# Fitting a minibinder to the strands of the copper chaperone PCu(A)C

A surface that mixes greasy and charged groups poses a chemical dilemma. Covering its aromatic rings and methionines is generally favorable, but a polar neighbor stripped of water in the process needs a new partner. This site on PCu(A)C, a copper chaperone from Alphaproteobacteria, presented that mixture across several strands and their flanking loops.

The target sequence, possibly a single domain of the protein: MRIVILLLIIFYSFTSHAHKFEAENMIIDHPWMKVFNNNGAGYFKIKNIGQTDIELLEVVSESVNNIEMHTIIMEEGVSKMRPIKGGVIVKAGESLEFKPMGYHLMFFDINEKLIEGELMNAYFRFKNSKDLLVKFKVESNKSSHEHEH

The starting design, a 70-residue minibinder: QETEERHNIGGYTVYLHIREEPDDVYVKIRLVPNNGPLDEEDAEVLALYFLGQVLREYPDKELRFRVRLQ

Computed backbone of the complex, before any changes:
């Protein structure tokens, strides 16, 4: 009896590699981040599975002093990068992907040591929906990892 | 005003050229892997690191940039 309970608790802990974070009207898919010095960038896909538009107002984390949403407008040979100050709208039934050289999160002044392969907690705040806990996987930098030895 | 910077970080040599104008700041970034082939995803994220620093330094200017991967 007691051994089975312990194994269930341990088993649940080992299966918590979450790739999706869900609410009634949305899915946050494959949140990941990379870290350089005390800063980083974060990425995910947001899917609106509801009947009304959703507006992502901000992302916050106890592990990061300031998180900004940015967009990149790409033109041949020249790009512009702007902070998003009013929020990001995802229309009903649509998806938006945060990816390198597109929409992205900037993590400024990470205030704790983040370990590659582990998760960083963040809270997505929405205009007309409850906050959603999203866990970002901390990815390794292949080039830096190869040179540390 | 124009500045040029060279950084060695993340397994790359990064050449950063910044031209400040009254309403804009222009940034050219060239990333050269120190060893082995270029990893496009790592290089682009490293470019965002430098662009984020420029954006914070010039918060009232339009940031325009080019990234050159080698």
């Amino acid at each position: 009896m007691r051994i089975v309970i312990l194994l269930l608790i341990i088993f649940y802990s080992f299966t918590s590699h979450a790739h999706k974070f869900e609410a009634e009207n949305m899915i946050i898919d494959h949140p990941w981040m990379k870290v350089f010095n005390n800063n980083g960038a974060g990425y995910f896909k947001i899917k609106n599975i509801g009947q009304t538009d959703i507006e992502l107002l901000e992302v916050v984390s106890e592990s990061v002093n300031n998180i900004e949403m940015h967009t990149i407008i790409m033109e041949e040979g020249v790009s512009k990068m702007r902070p998003i100050k009013g929020g990001v709208i995802v229309k009903a039934g649509e998806s938006l992907e945060f990816k390198p050289m597109g929409y992205h999160l900037m993590f400024f002044d990470i205030n704790e040591k983040l370990i590659e392969g582990e998760l960083m907690n963040a809270y997505f705040r929405f205009k007309n929906s409850k906050d959603l806990l999203v866990k970002f996987k901390v990815e390794s930098n292949k080039s830096s990892h190869e040179h540390e030895h | 005003q124009e500045t040029e910077e060279r950084h060695n970080i993340g397994g790359y040599t990064v050449y950063l050229h910044i031209r400040e104008e009254p309403d804009d700041v222009y940034v050219k970034i060239r990333l050269v892997p120190n060893n082995g082939p270029l990893d496009e995803e790592d290089a682009e994220v490293l470019a965002l690191y430098f662009l984020g620093q420029v954006l914070r330094e010039y918060p009232d200017k339009e940031l325009r940039f080019r990234v050159r991967l080698q």

Every structure and binding effect described here came from computation rather than measurement. A script chose the mutations and made each variant from the best design so far, called the incumbent.

At the outset, the binder's helix lay across the target's Trp32, Lys34, Phe36 and Tyr43 and reached as far as Met81. The binder's fourth strand paired, backbone to backbone, with the target's Ser79 and Met81.

## The helix face

The first variant combined Val45 to Met with Leu51 to Trp, and following these mutations the binder was predicted to bind far less tightly. Both positions lay on the helix, where Val45 had rested against the target's Lys34, Phe36 and Tyr43, and Leu51 against its Met81. The variant could not be placed reliably on the target. Larger side chains may have crowded the interface, though neither mutation was tested alone.

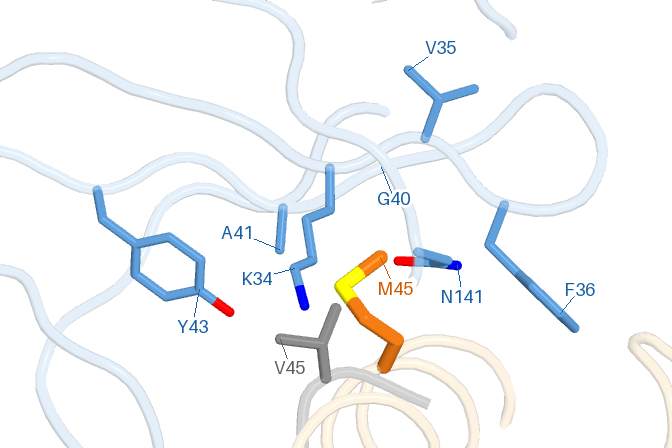
Val45 to Met, with the old side chain in gray, the new one in orange, and target residues including Lys34, Phe36 and Tyr43 in blue. Each close-up shows one of several predicted models, with close polar atoms joined by dashes; a bond that most other predictions lack is treated as absent in the text.

Carrying Asp42 to His, the binder formed a stronger modelled interaction and became the incumbent. Near the start of the helix, aspartate had made a salt bridge with the target's Lys34 and hydrogen bonds to the backbone of its Lys142 and Ser143. Histidine hydrogen-bonded to Lys34 and lay against the target's Phe36 and its loop from Asn141 to Ser143. Broader packing plausibly outweighed the loss of the salt bridges from both this position and the binder's Glu41.

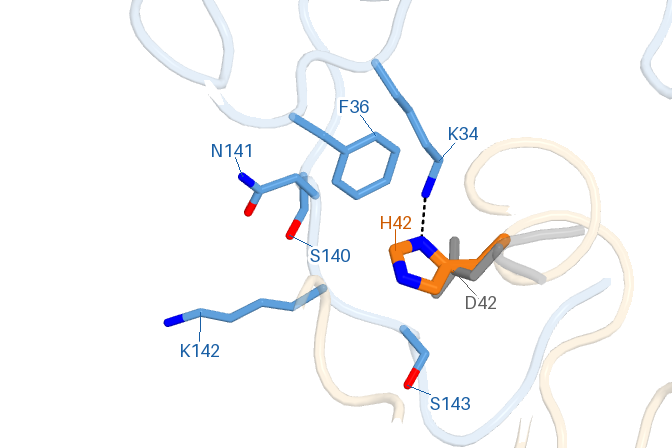
Asp42 to His beside the target's Lys34, Phe36 and Ser140 through Ser143.

With Glu44 to Met and Glu62 to Asn, predicted binding dropped sharply, and the pair was discarded. On the helix, methionine touched the target's Met101 as glutamate had. On the fourth strand, Glu62 had contacted the target's Lys80 and formed a salt bridge with its Arg82, which asparagine only grazed. The lost charge pair is a reasonable suspect, but the two effects could not be separated.

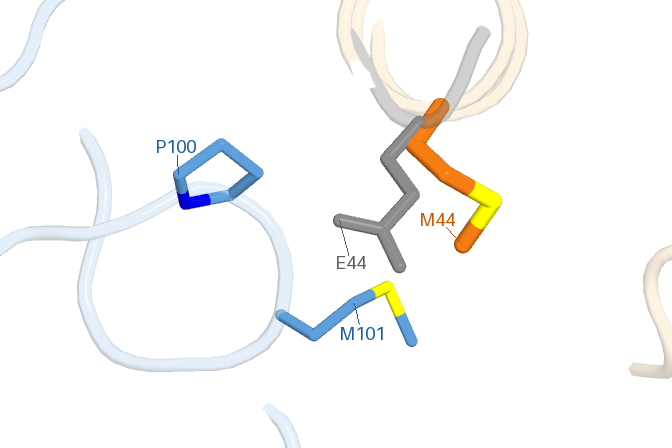
Glu44 to Met next to the target's Pro100 and Met101.

## The flanking loops and strands

After Asn35 to Glu, the binder was expected to bind about as tightly as the incumbent, which stayed in place. Neither side chain at this loop position kept up contact with the target, so the added charge apparently had little to act on.

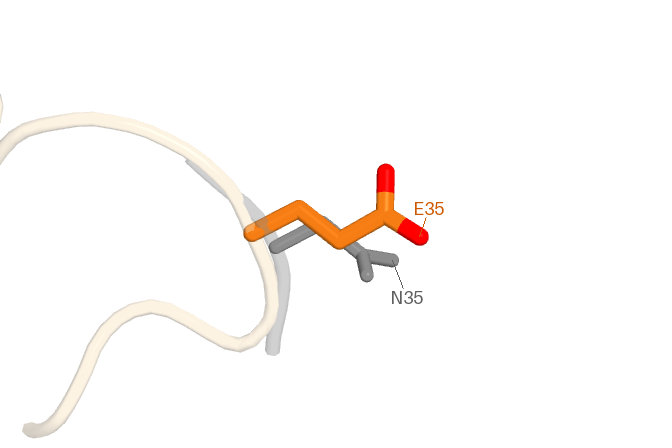
Asn35 to Glu, with no target residue near enough to be drawn.

A variant bearing Gln53 to Asn and Arg64 to Ala had a stronger computed interaction, and both mutations were carried forward. On the helix, glutamine had only brushed the target's Asn39, whereas the shorter asparagine hydrogen-bonded to it. On the fourth strand, alanine gave up most of arginine's packing against the target's Val78 and Lys80, but also removed a positive charge from beside that lysine. The new hydrogen bond, the relief of repulsion, or both could account for the gain.

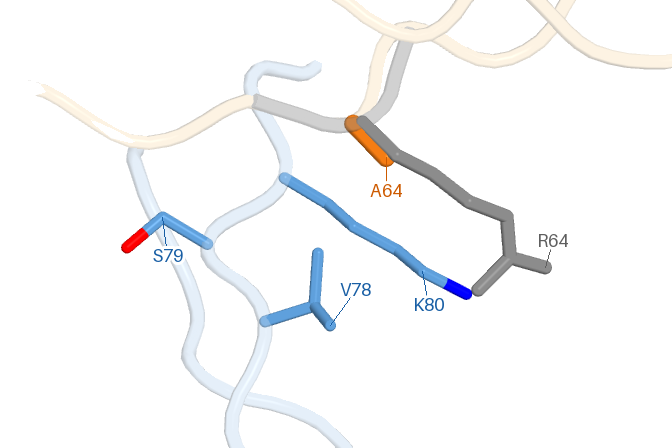
Arg64 to Ala alongside the target's Val78, Ser79 and Lys80.

For Asn8 to Arg, predicted binding stayed about level, and the mutation was not kept. This position on the first strand made no lasting contact with the target, even with arginine's longer reach.

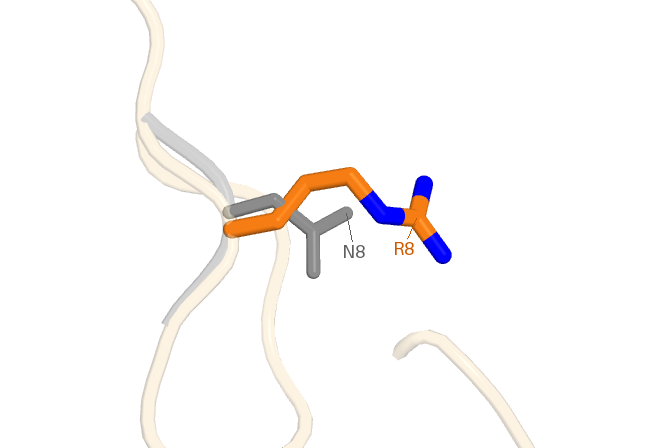
Asn8 to Arg, too far from the target for any of its residues to appear.

Following Ile9 to His, the binder was predicted to hold the target far less tightly. Just one residue along the same strand, Ile9 had leaned on the target's Phe36, and with histidine there no dependable binding pose emerged. A flat, polar ring was probably a poor substitute for a branched hydrocarbon against that phenylalanine. Isoleucine stayed.

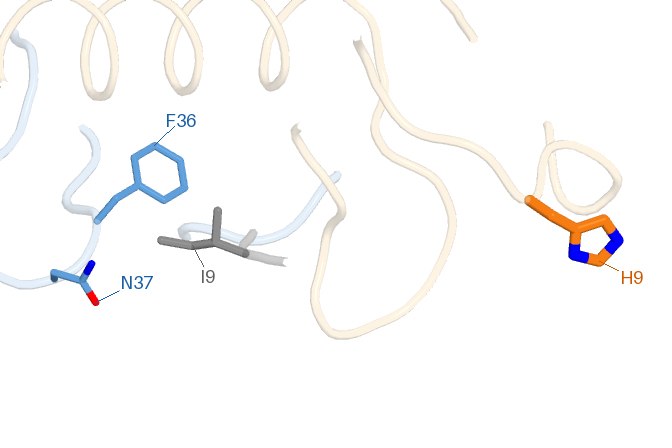
Ile9 to His near the target's Phe36 and Asn37, with the variant laid onto the earlier design's pose.

## Around the start of the helix

Carrying Glu41 to Leu, the binder made a weaker modelled interaction than the incumbent and was set aside. Glutamate had rested on the target's Trp32, and leucine kept that contact while adding the target's Pro100. The contacts did not explain the decline.

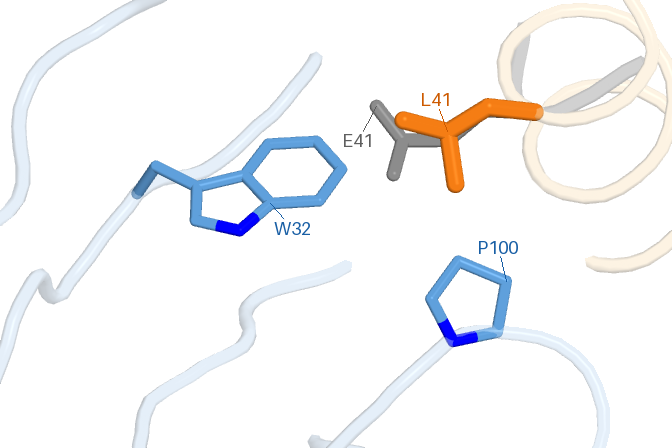
Glu41 to Leu beside the target's Trp32 and Pro100.

With His42 to Met, computed binding was roughly unchanged, so histidine remained. Methionine packed against the target's Lys34 and Asn141 without histidine's hydrogen bond, while the binder's Val45 and Tyr49 picked up contacts nearby. The tie suggested that a hydrogen bond to Lys34 was dispensable when a sizeable neutral side chain filled the space.

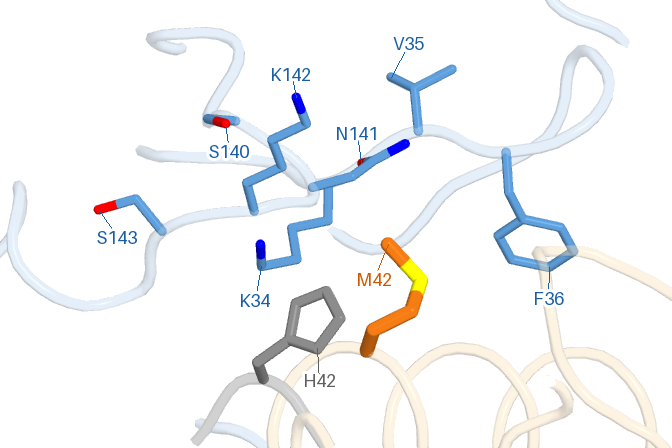
His42 to Met among target residues including Lys34, Phe36 and Asn141.

After Pro37 to Ile, the binder was expected to bind about as well as before, and proline was retained. Both side chains touched the target's His145 from a binder loop, so that contact did not seem to depend on proline's ring.

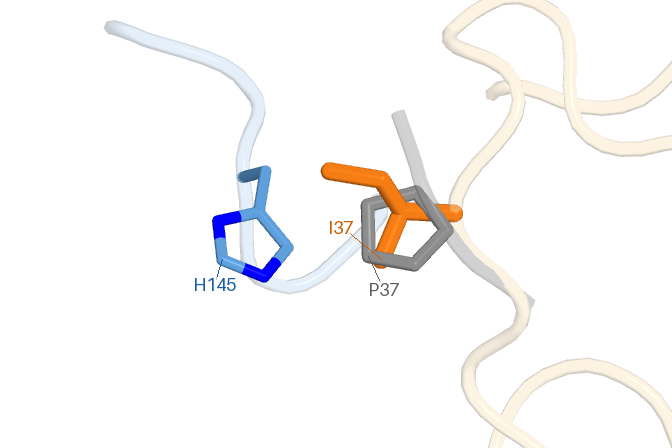
Pro37 to Ile next to the target's His145.

## The fourth strand and the helix beside it

A variant with Gly52 to Ile and Ala64 to Asp formed a far weaker predicted interaction and was dropped. On the helix, glycine had sat just within reach of the target's Met81, Met106 and Phe108, and isoleucine pressed against its Asn39 and Met106. On the strand, Asp64 gained a salt bridge with the target's Arg82. Farther away, however, the binder's His42 and Asp39 lost their hydrogen bonds to the target's Lys34 and Ser144, respectively. Added bulk may have nudged the helix, although neither mutation could be blamed individually.

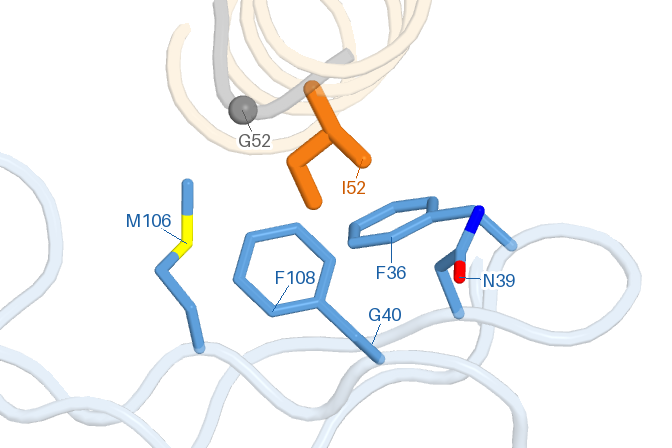
Gly52 to Ile with target residues including Asn39, Met106 and Phe108.

For Arg66 to Asn, modelled binding held about steady, and the incumbent stood. Arginine on the fourth strand had merely skimmed the target's Gly77 and Val78, and asparagine made no persistent contact. There was apparently little to lose.

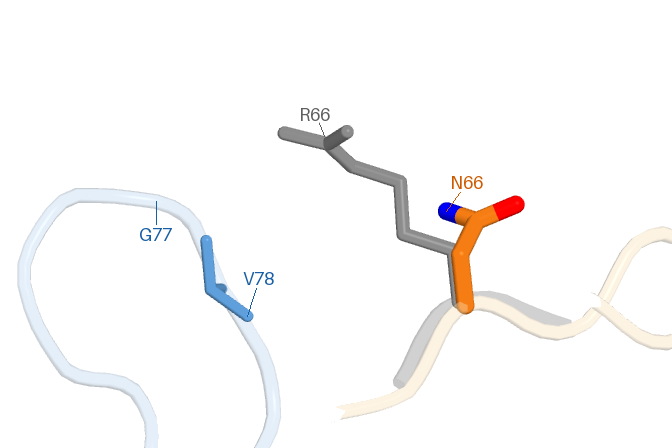
Arg66 to Asn near the target's Gly77 and Val78.

Following Phe65 to Arg, the binder was predicted to bind far more weakly. Phenylalanine had extended from the fourth strand into a patch formed by the target's Ile72, Ser79, Lys80, Met81 and Met101. Arginine preserved the backbone hydrogen bond to Ser79 but touched only that residue. Strand pairing evidently could not make up for replacing a well-packed ring with a charged group, and Phe65 was kept.

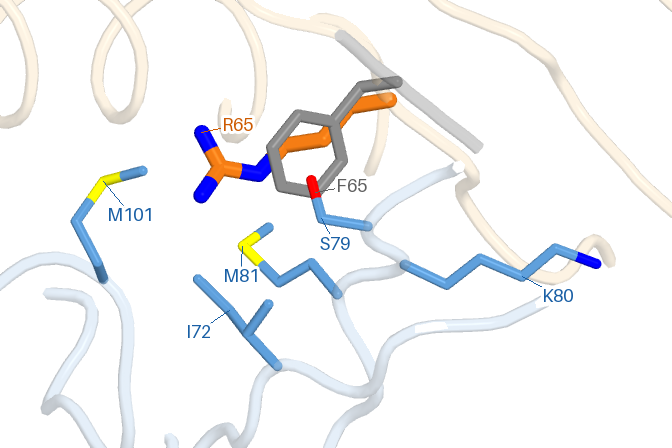
Phe65 to Arg amid the target's Ile72, Ser79, Lys80, Met81 and Met101.

## Between the target's Phe36 and Asn141

Carrying His42 to Asp, a return to the starting residue, the binder had a weaker computed interaction. The salt bridges from the binder's positions 41 and 42 to the target's Lys34 came back, but both position 42 and the binder's Ile9 lost touch with the target's Phe36. Histidine stayed. Together with the methionine variant, this suggested that packing mattered more here than charge pairing.

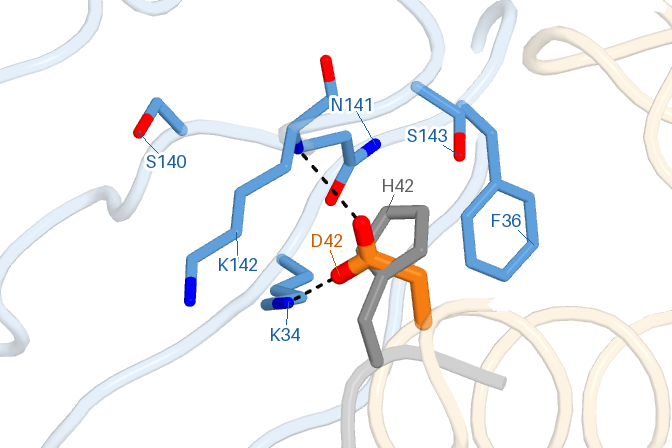
His42 to Asp beside the target's Lys34, Phe36 and Ser140 through Ser143.

With Gly10 to Gln, predicted binding fell steeply, and glycine was retained. This loop residue had lightly touched the target's Phe36 and Asn141 through Ser143. Glutamine settled against Phe36 and Asn141, but the binder's Ile9, Pro37 and Glu41 lost contact with the target's Phe36, His145 and Trp32, respectively. The loop may have needed glycine's small size or its unusual backbone freedom.

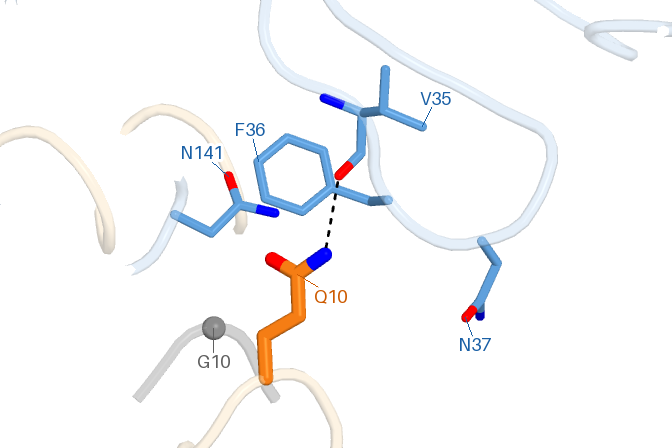
Gly10 to Gln near the target's Val35, Phe36, Asn37 and Asn141.

## The surface from the target's Tyr43 to Met81

Following Leu48 to Asp, the binder was predicted to bind far more tightly, and it became the incumbent. In the middle of the helix, leucine had lain against the target's Tyr43, Pro100, Met101 and His104. Aspartate still touched Met101 and His104, and it added hydrogen bonds to Tyr43 and the Met101 backbone. The binder's Tyr49 also gained a hydrogen bond to the backbone of the target's Phe36.

Putting a charge into an interface usually carries a cost in lost hydration. Here, a tyrosine hydroxyl and a backbone amide probably repaid it by donating hydrogen bonds that a leucine side chain could never accept.

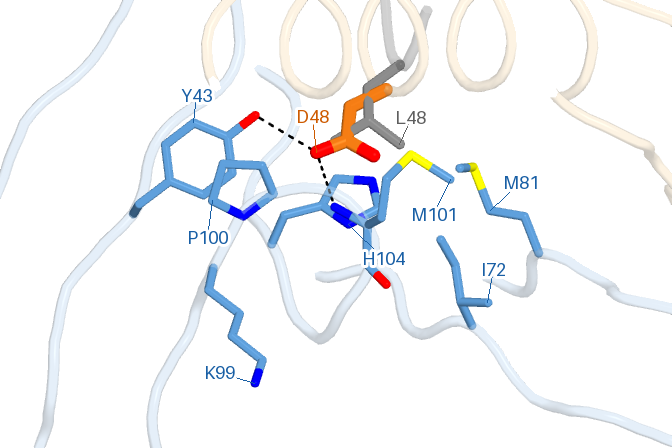
Leu48 to Asp among target residues including Tyr43, Pro100, Met101 and His104.

Bearing Leu63 to Asp, the binder formed a weaker modelled interaction, so leucine stayed. The backbone of Leu63 had hydrogen-bonded to that of the target's Met81, whereas aspartate only grazed the target's Arg82. The binder's Phe65 took over the pairing with Met81 but lost the target's Ile72, and the binder's Glu62 exchanged its salt bridge with Arg82 for one with the target's Lys85. Aspartate is generally a poor strand former and may have unsettled the pairing.

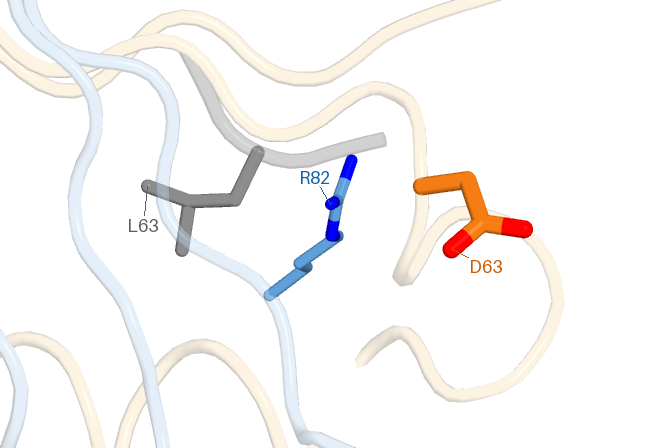
Leu63 to Asp near the target's Arg82, with the old binder laid onto the new pose.

With Glu41 to Tyr and Asp48 to Lys, computed binding went down, and neither mutation was kept. The binder shifted on the target. Where Glu41 had touched the target's Trp32, tyrosine lay against a stretch including its Lys34 and Asn141 and hydrogen-bonded to the backbone of its Val35 and Glu139. Lysine kept a hydrogen bond to the target's Tyr43 but bonded to the backbone of Pro100 instead of Met101. The shift also cost the binder's Ile9 and His42 some established contacts, which may explain the decline, though either mutation could have caused it.

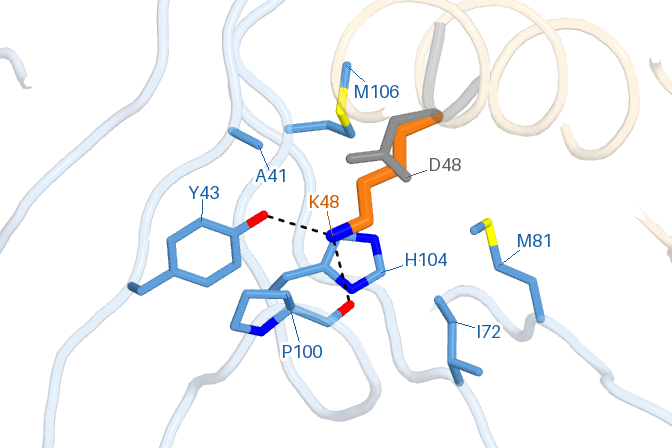
Asp48 to Lys with target residues including Tyr43, Pro100, His104 and Met106, with the old binder laid onto the new pose.

## The interface as a whole

The best design carried Asp42 to His, Leu48 to Asp, Gln53 to Asn and Arg64 to Ala. It was predicted to bind far more tightly than the starting design, and its interface was modelled with confidence.

Its sequence: QETEERHNIGGYTVYLHIREEPDDVYVKIRLVPNNGPLDEEHAEVLADYFLGNVLREYPDKELAFRVRLQ

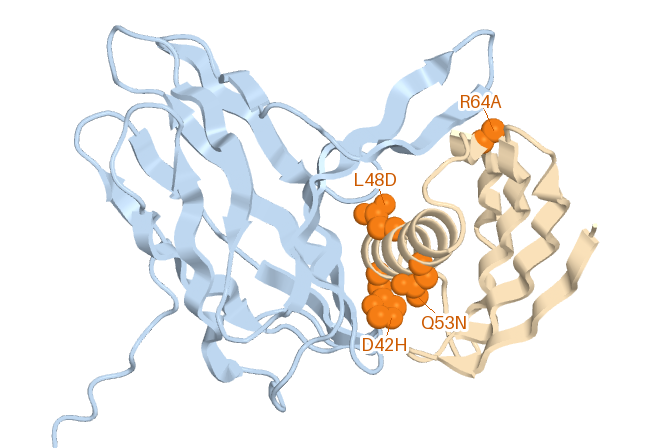
The final complex, with the target in pale blue, the binder in pale orange and the side chains that differ from the start as orange spheres.

The predictions favored a helix that supplied polar partners within a packed surface. The clearest gain came from aspartate at binder position 48, facing the target's Tyr43 and Met101 backbone. At position 42, histidine or methionine was preferred to aspartate. Asn53 and Ala64 were favored as a pair, and glutamate did better than leucine at 41. The binder's Val45, Leu46, Tyr49, Leu51 and Leu55 provided much of the helix packing, while its Arg56 and Glu62 formed salt bridges with the target's Asp109 and Arg82.

Flanking the helix, the predictions favored a hydrophobic Ile9 against the target's Phe36, a glycine at 10, a strand-friendly Leu63, and an aromatic Phe65 against the target's Ile72, Met81 and Met101. They argued against the polar replacements tried at those positions and, less certainly because the mutations came in pairs, against extra bulk at 45, 51 and 52 or losing the charge at 62. The substitutions at the binder's peripheral positions 8, 35, 37 and 66 made little predicted difference.